The starting design is an antibody Fv against ICEBs1 excisionase from Bacillota.

Target sequence: MVSTELFIKAAEIAKVMGKSKSYGYKIVRELNKELAQKGYMIVEGQTNRQYFYERFYGLIPAKGDD

Starting design: VH: QVQLQESGPGLVKPSETLSLTCTVSGGSISFRRHDWGWIRQPPGKGLEWIGSILHDGIANYNPSLKSRVTISVDTSKNQFSLKMNSMTAADTAVYYCARLRMVLDEGEPLDLLYYFDYWGQGTLVTVSS VL: QSALTQPPSVSGAPGQRVAISCTGSSANIGGGDAVHWYQQLPRTAPKLLIYGNNKRPSGVPDRFSGSQSGTSASLVITGLQPEDEADYFCQSYDFITSSLVFGTGTKVTVL

A model of the two together, with the target as the first chain:
Amino acid sequence: MVSTELFIKAAEIAKVMGKSKSYGYKIVRELNKELAQKGYMIVEGQTNRQYFYERFYGLIPAKGDD
Amino acid sequence: QVQLQESGPGLVKPSETLSLTCTVSGGSISFRRHDWGWIRQPPGKGLEWIGSILHDGIANYNPSLKSRVTISVDTSKNQFSLKMNSMTAADTAVYYCARLRMVLDEGEPLDLLYYFDYWGQGTLVTVSS
Amino acid sequence: QSALTQPPSVSGAPGQRVAISCTGSSANIGGGDAVHWYQQLPRTAPKLLIYGNNKRPSGVPDRFSGSQSGTSASLVITGLQPEDEADYFCQSYDFITSSLVFGTGTKVTVL
């Protein structure tokens, strides 16, 4: 069985977006502010992997999207 | 096509609370791909973002206004609302609701885009005794 | 108090070219956040004109174009027409304040 990582680090986000590592940290900070409102545990320097890919329109082709 | 319409009182007394509602038609506020925002424009002046909300209640606020602003959503009525406490004359403005897109552009590098694609007509709120 | 700086006004005769600058900082435009533009005709709500620095929504004429470089962006109107007389606002995202920030606005006058 292979498990999917629950978290994504700022450096991986930066790589996905083709941006600087500093930009990746900005994204992590913004997403973690939202996740904290939902009661999620926040770990500095990383954020929820599924939330990152789902929150931004266009990162993952939407299933059944209009 | 999505349409947004602001409703609420046009006159508010100083120190009282503004309460506005935006009714969305032609689309669902429950659709997770869009945020819903409030923007204001004092007469003859520029635009100021107040805050935005996602369908599940996640809200983001302009830090300069955060202490007195609450945005909420009612998905059963396809509406979202603004409450702003402690109104003063400086808060006299046209208040707009708008749909906020939060998308990644497909280019290289991927750009994160935050922009308003549909706007309500606006409602003037005057703060006066 | 983050606002993007725009000239208060620009003017041109019909058929001419006008350009509107939008100047930010490393916290917003210079940090890689895209710039969007809105047209506000007299007594109307703003309308999306340009998004993602240089993309036009359906129905926006190709005489409107946008660009971004460094901490600044520009909206250019070629073939200026009387109906282009409006206020124009740029907008970006500021990562320091976690805020959507608008430009100070530019009134375009057609002579």

All structures and outcomes here are computed predictions, with no experimental check. HC and LC mark the binder's heavy and light chains, each numbered sequentially.

CDR-H3 lies across target Met17, Phe56 and Tyr57, with backbone hydrogen bonds from HC Met102 and Leu104 to target Tyr57. HC Asp35, Asp56 and Asp111 form salt bridges with target Arg55, Lys38 and Lys19, respectively. In CDR-L3, LC Phe95 rests against a target helix at Tyr23, Lys26, Ile27 and Glu30.

## Trial 1

HC Tyr114Lys with LC Ser98His is superior to the start by the score and becomes the baseline. In CDR-H3, a tyrosine that only grazes target Phe56 gives way to a lysine that pairs with target Glu30. The histidine keeps serine's hydrogen bond to that glutamate, but leans against target Lys33 instead of bonding to it. The new charge pair may help, though neither change is tested alone.

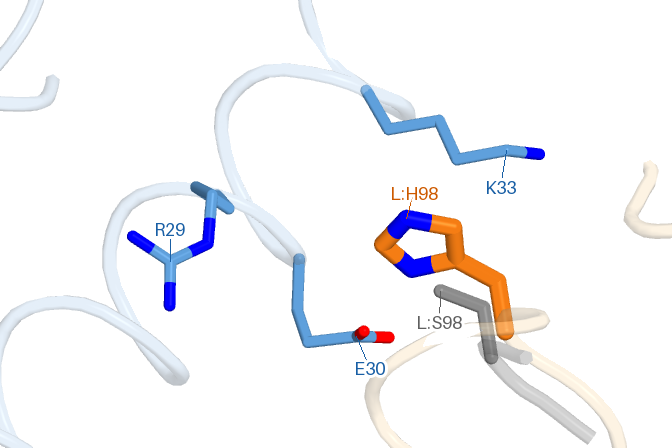
LC Ser98His beside target Arg29, Glu30 and Lys33, with the old side chain gray, the new orange and the target blue. Here and below, any dashes link polar atoms that lie close in one sampled model; the description keeps to bonds found in a majority of the models.

## Trial 2

LC Phe95Trp, together with the reversion LC His98Ser, is superior by the score. Tryptophan keeps the packing against target Tyr23, Lys26 and Glu30 and adds a backbone hydrogen bond with Arg29. Serine again bonds to target Lys33. Either gain could outweigh the loss of the HC Lys114 salt bridge. The baseline now carries HC Lys114 and LC Trp95.

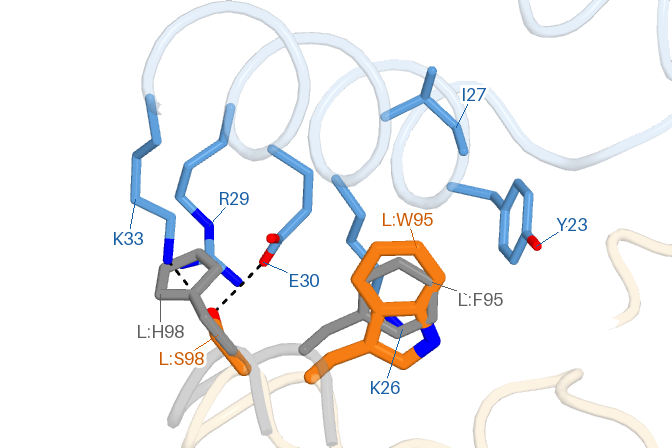
LC Phe95Trp and His98Ser with target Tyr23, Lys26, Arg29, Glu30 and Lys33.

## Trial 3

By the score, HC Asp56Tyr plus LC Trp95His is far inferior, and both are dropped. The CDR-H2 tyrosine preserves a backbone hydrogen bond with target Lys38. Histidine, however, touches only target Lys26, giving up Tyr23, Arg29 and Glu30. The smaller, more polar ring probably covers too little of the helix.

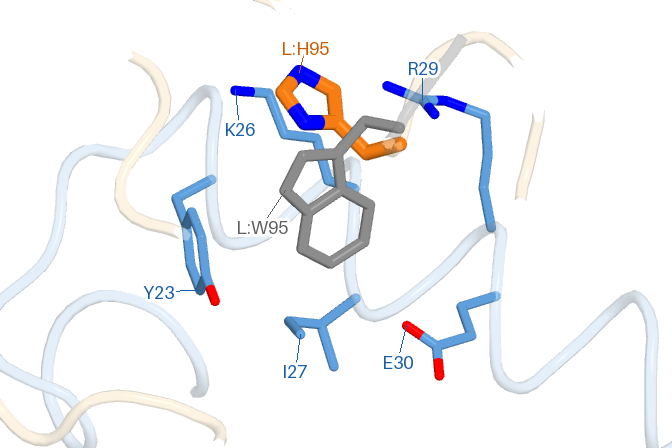
LC Trp95His with target Tyr23, Lys26, Arg29 and Glu30.

## Trial 4

Pairing HC Asp56Tyr with HC Asp111Arg is far inferior by the score, so the baseline stays. No reliable pose emerges, leaving the new contacts unknown. Arginine replaces the acidic partner of target Lys19, which makes charge repulsion a plausible cause.

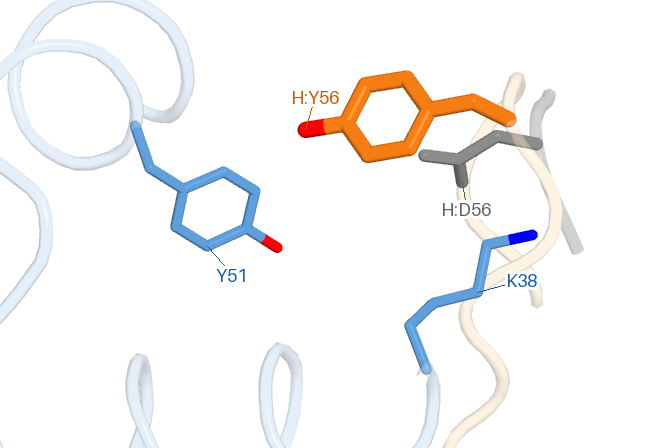
HC Asp56Tyr with target Lys38 and Tyr51.

## Trial 5

HC Phe31Met and HC Leu112Asp give a design that is inferior by the score and is set aside. Neither residue at HC 31, in CDR-H1, makes steady contact. At HC 112, leucine packs against target Phe56, while aspartate finds no lasting partner. A charge is likely a poor match for this aromatic surface.

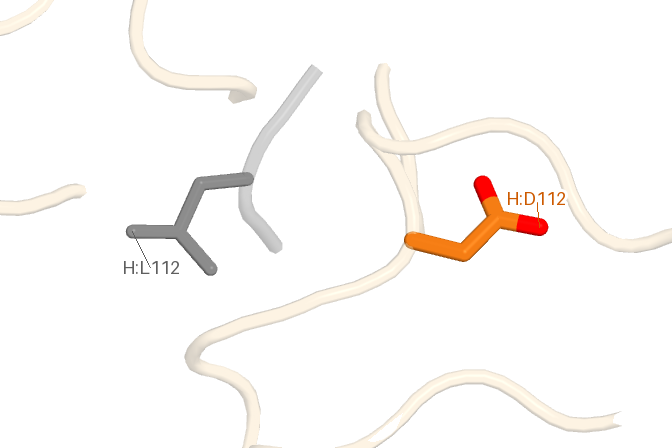
HC Leu112Asp, with the old binder laid onto the new pose and no target residue near enough to draw.

## Trial 6

With HC His34Lys and HC Met102Ile, the design is far inferior by the score. The CDR-H1 lysine forms a salt bridge with target Asp65, where histidine has no steady contact. Isoleucine touches target Arg55 and Leu59 but lacks methionine's packing with Phe56 and backbone bond with Tyr57. HC Asp35 also loses target Arg55. The new ion pair apparently cannot offset these losses, and neither change is kept.

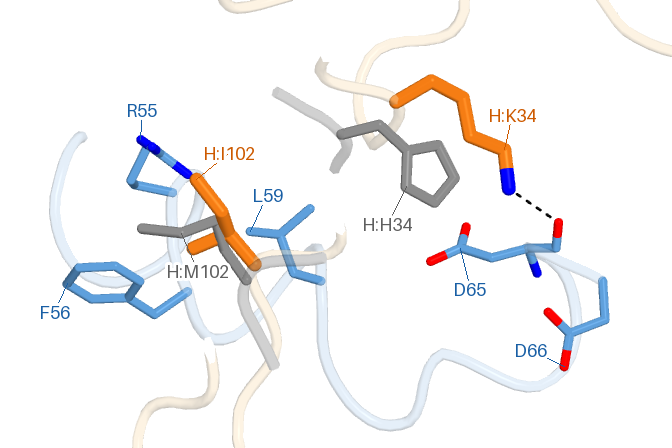
HC Met102Ile and His34Lys with target Arg55, Phe56, Leu59 and Asp65.

## Trial 7

HC Met102Trp plus HC Leu104Gln proves inferior by the score, leaving the baseline in place. The pose shifts, with tryptophan against target Glu34, Arg55 and Phe56. Glutamine merely brushes target Ile60, whereas leucine covers Phe56 and Leu59. Both backbone bonds to target Tyr57 disappear, suggesting that added bulk cannot replace the loop's alignment.

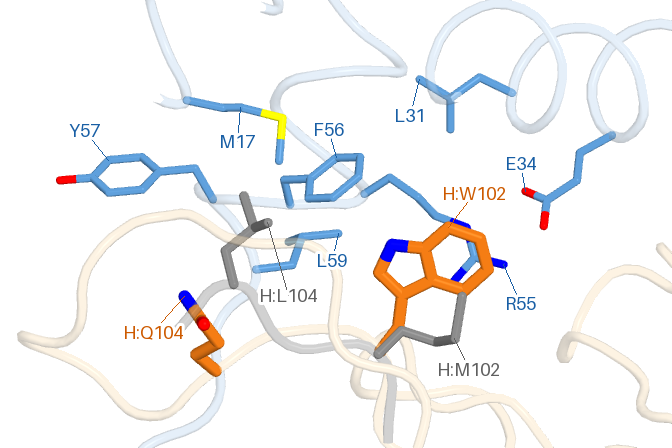
HC Met102Trp and Leu104Gln with target Glu34, Arg55, Phe56, Tyr57 and Leu59.

## Trial 8

The combination of HC Val103Trp and HC Leu104Tyr is far inferior by the score and is discarded. Tryptophan loses valine's contact with target Tyr57. The new tyrosine lies against target Met17 and Phe56, no longer Leu59, and both backbone bonds to Tyr57 are again absent. Large rings may not fit this close approach of backbones.

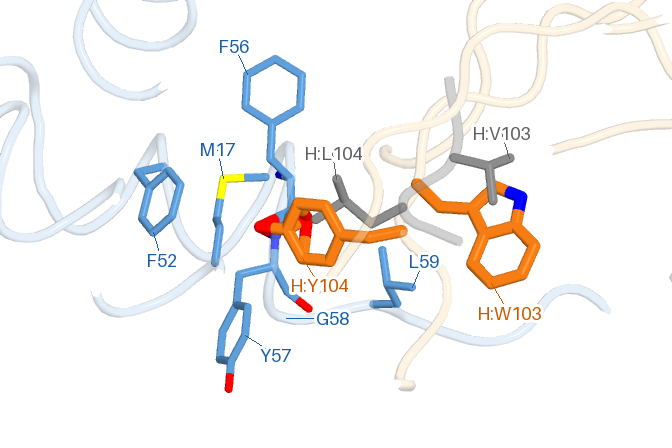
HC Val103Trp and Leu104Tyr with target Met17, Phe56, Tyr57 and Leu59.

## Trial 9

HC Asn60Arg with LC Trp95Arg comes out far inferior by the score, and the baseline holds. The pose is too uncertain to assign contacts. The changes remove an asparagine bonded to target Glu34 and the ring covering the helix. Added positive charge near target Lys26 and Arg29 may also be unfavorable.

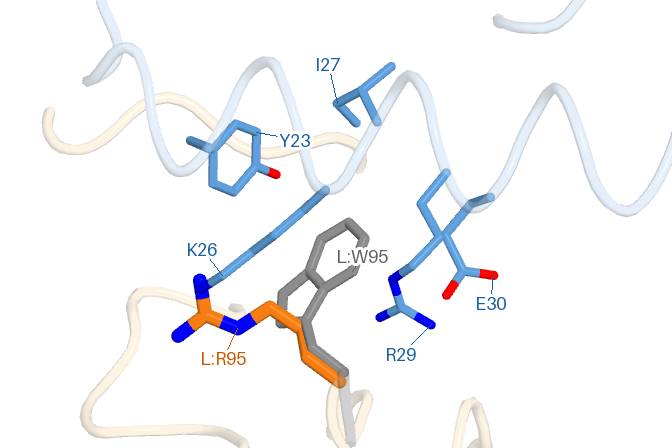
LC Trp95Arg laid onto the earlier pose, with target Tyr23, Lys26, Arg29 and Glu30.

## Trial 10

LC Tyr93His and LC Ser98His leave the design about level by the score and are not adopted. Both histidines retain hydrogen bonds to target Glu30, and LC His93 packs against it as tyrosine does. LC His98 trades the bond with target Lys33 for packing. These positions seem to tolerate other polar side chains that still engage the glutamate.

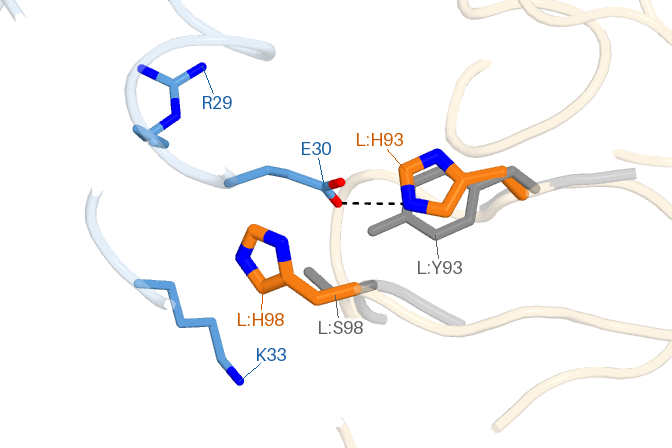
LC Tyr93His and Ser98His with target Arg29, Glu30 and Lys33.

## Trial 11

By the score, HC Leu104Val plus HC Glu106Arg is superior, and both join the baseline. Valine keeps leucine's contacts with target Phe56 and Leu59 and the Tyr57 backbone bond, while adding Gly58. Arginine only skims target Gly58, where glutamate has no steady contact. Elsewhere, HC Leu112 gains target Met17 and LC Trp95 gains target Ile27. Compact valine may let the loop settle closer, although the charge reversal could also contribute.

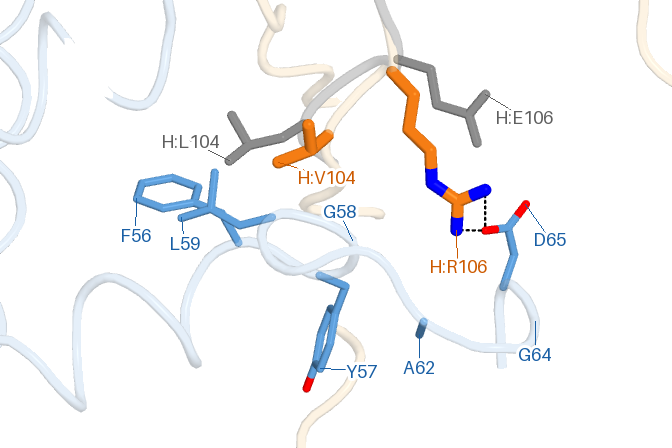
HC Leu104Val and Glu106Arg with target Phe56, Tyr57, Gly58 and Leu59.

## Trial 12

HC Ala59Glu with HC Asp111Gly is far inferior to the new baseline by the score and is dropped. Glutamate keeps alanine's backbone bond with target Gln37. Glycine cannot form aspartate's salt bridge with target Lys19, and HC Asn60 and Met102 lose their hydrogen bonds. The missing charge and added flexibility may loosen CDR-H3.

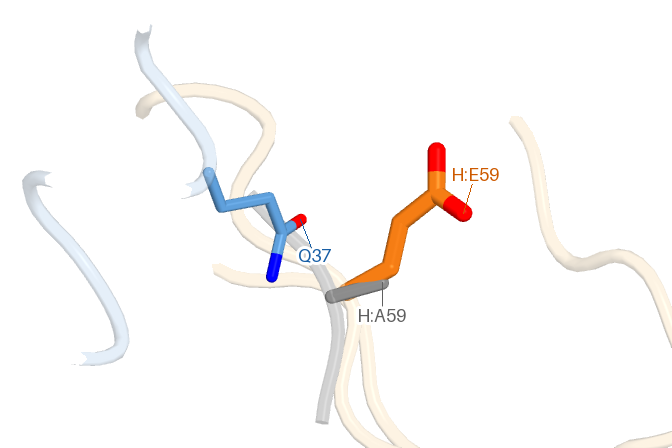
HC Ala59Glu with target Gln37.

## Trial 13

Combining HC Arg32Leu and LC Trp95Asp is far inferior by the score, so neither carries forward. HC 32 goes from no steady contact to a glancing one with target Glu54. Aspartate pairs with target Lys26 but abandons tryptophan's packing with Tyr23, Ile27 and Glu30. LC Tyr93 and Ser98 also lose their bonds to target Glu30. A salt bridge seems a poor exchange for the ring.

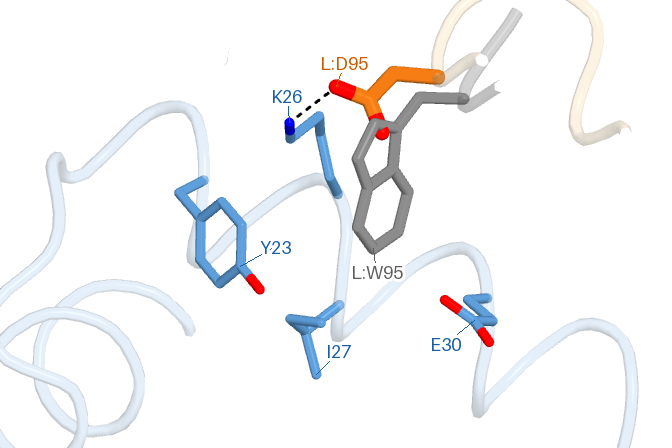
LC Trp95Asp with target Tyr23, Lys26, Ile27 and Glu30.

## Trial 14

HC Leu112Tyr alongside LC Trp95Asp is also far inferior by the score, and the baseline stands. Tyrosine keeps target Phe56 and bonds to the Arg55 backbone, but loses Met17. Aspartate again pairs with target Lys26, now close to the like charge of Glu30. The shared loss of tryptophan is the likely cause, though it is never isolated.

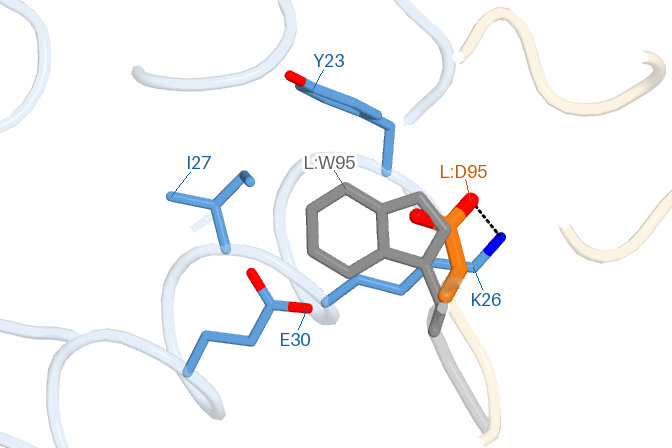
LC Trp95Asp beside target Tyr23, Lys26, Ile27 and Glu30.

## Trial 15

HC Arg106Leu and HC Leu112Phe are together inferior by the score and are not retained. HC 106 still only grazes target Gly58. Phenylalanine extends beyond target Met17 and Phe56 to Tyr23, Ile27 and Leu59, while LC Trp95 loses target Tyr23, Ile27 and Glu30. The two binder rings may compete for the same surface.

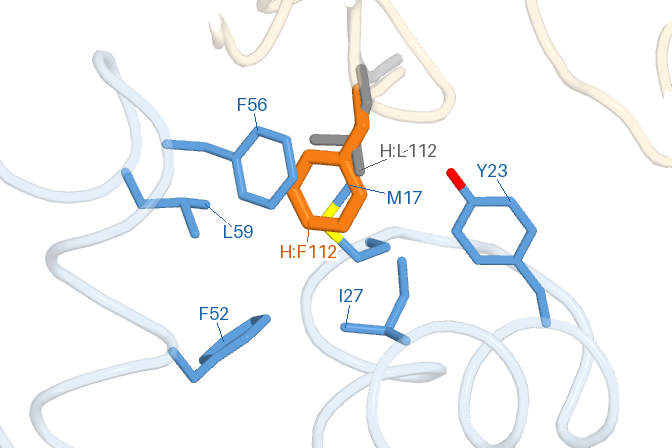
HC Leu112Phe with target Met17, Tyr23, Ile27, Phe56 and Leu59.

## Final design

The best design comes from trial 11 and is far superior to the start by the score. It carries HC Leu104Val, Glu106Arg and Tyr114Lys with LC Phe95Trp, and its interface is confidently predicted.

Final sequence: VH: QVQLQESGPGLVKPSETLSLTCTVSGGSISFRRHDWGWIRQPPGKGLEWIGSILHDGIANYNPSLKSRVTISVDTSKNQFSLKMNSMTAADTAVYYCARLRMVVDRGEPLDLLKYFDYWGQGTLVTVSS VL: QSALTQPPSVSGAPGQRVAISCTGSSANIGGGDAVHWYQQLPRTAPKLLIYGNNKRPSGVPDRFSGSQSGTSASLVITGLQPEDEADYFCQSYDWITSSLVFGTGTKVTVL

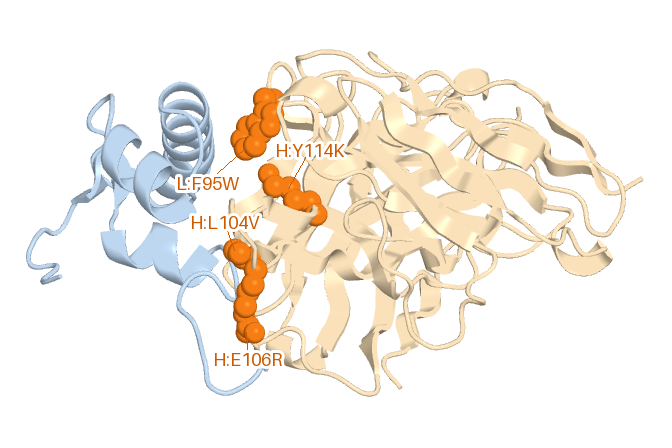
The final complex, with the target pale blue, the binder pale orange and changed side chains as orange spheres.

Since the changes come in pairs, preferences at single positions are inferences. The predictions favor a large aromatic at LC 95 against the target helix, with hydrogen-bonding side chains at LC 93 and 98 for target Glu30. In CDR-H3, they favor methionine at HC 102, valines at HC 103 and 104, and leucine at HC 112, covering target Met17 and Phe56 through Leu59 while preserving the backbone bonds to Tyr57. Aspartates at HC 35, 56 and 111 complement target Arg55, Lys38 and Lys19. The predictions disfavor small or charged residues at LC 95, bulky rings at HC 102 to 104, a charge or ring at HC 112, and loss of the acid at HC 111.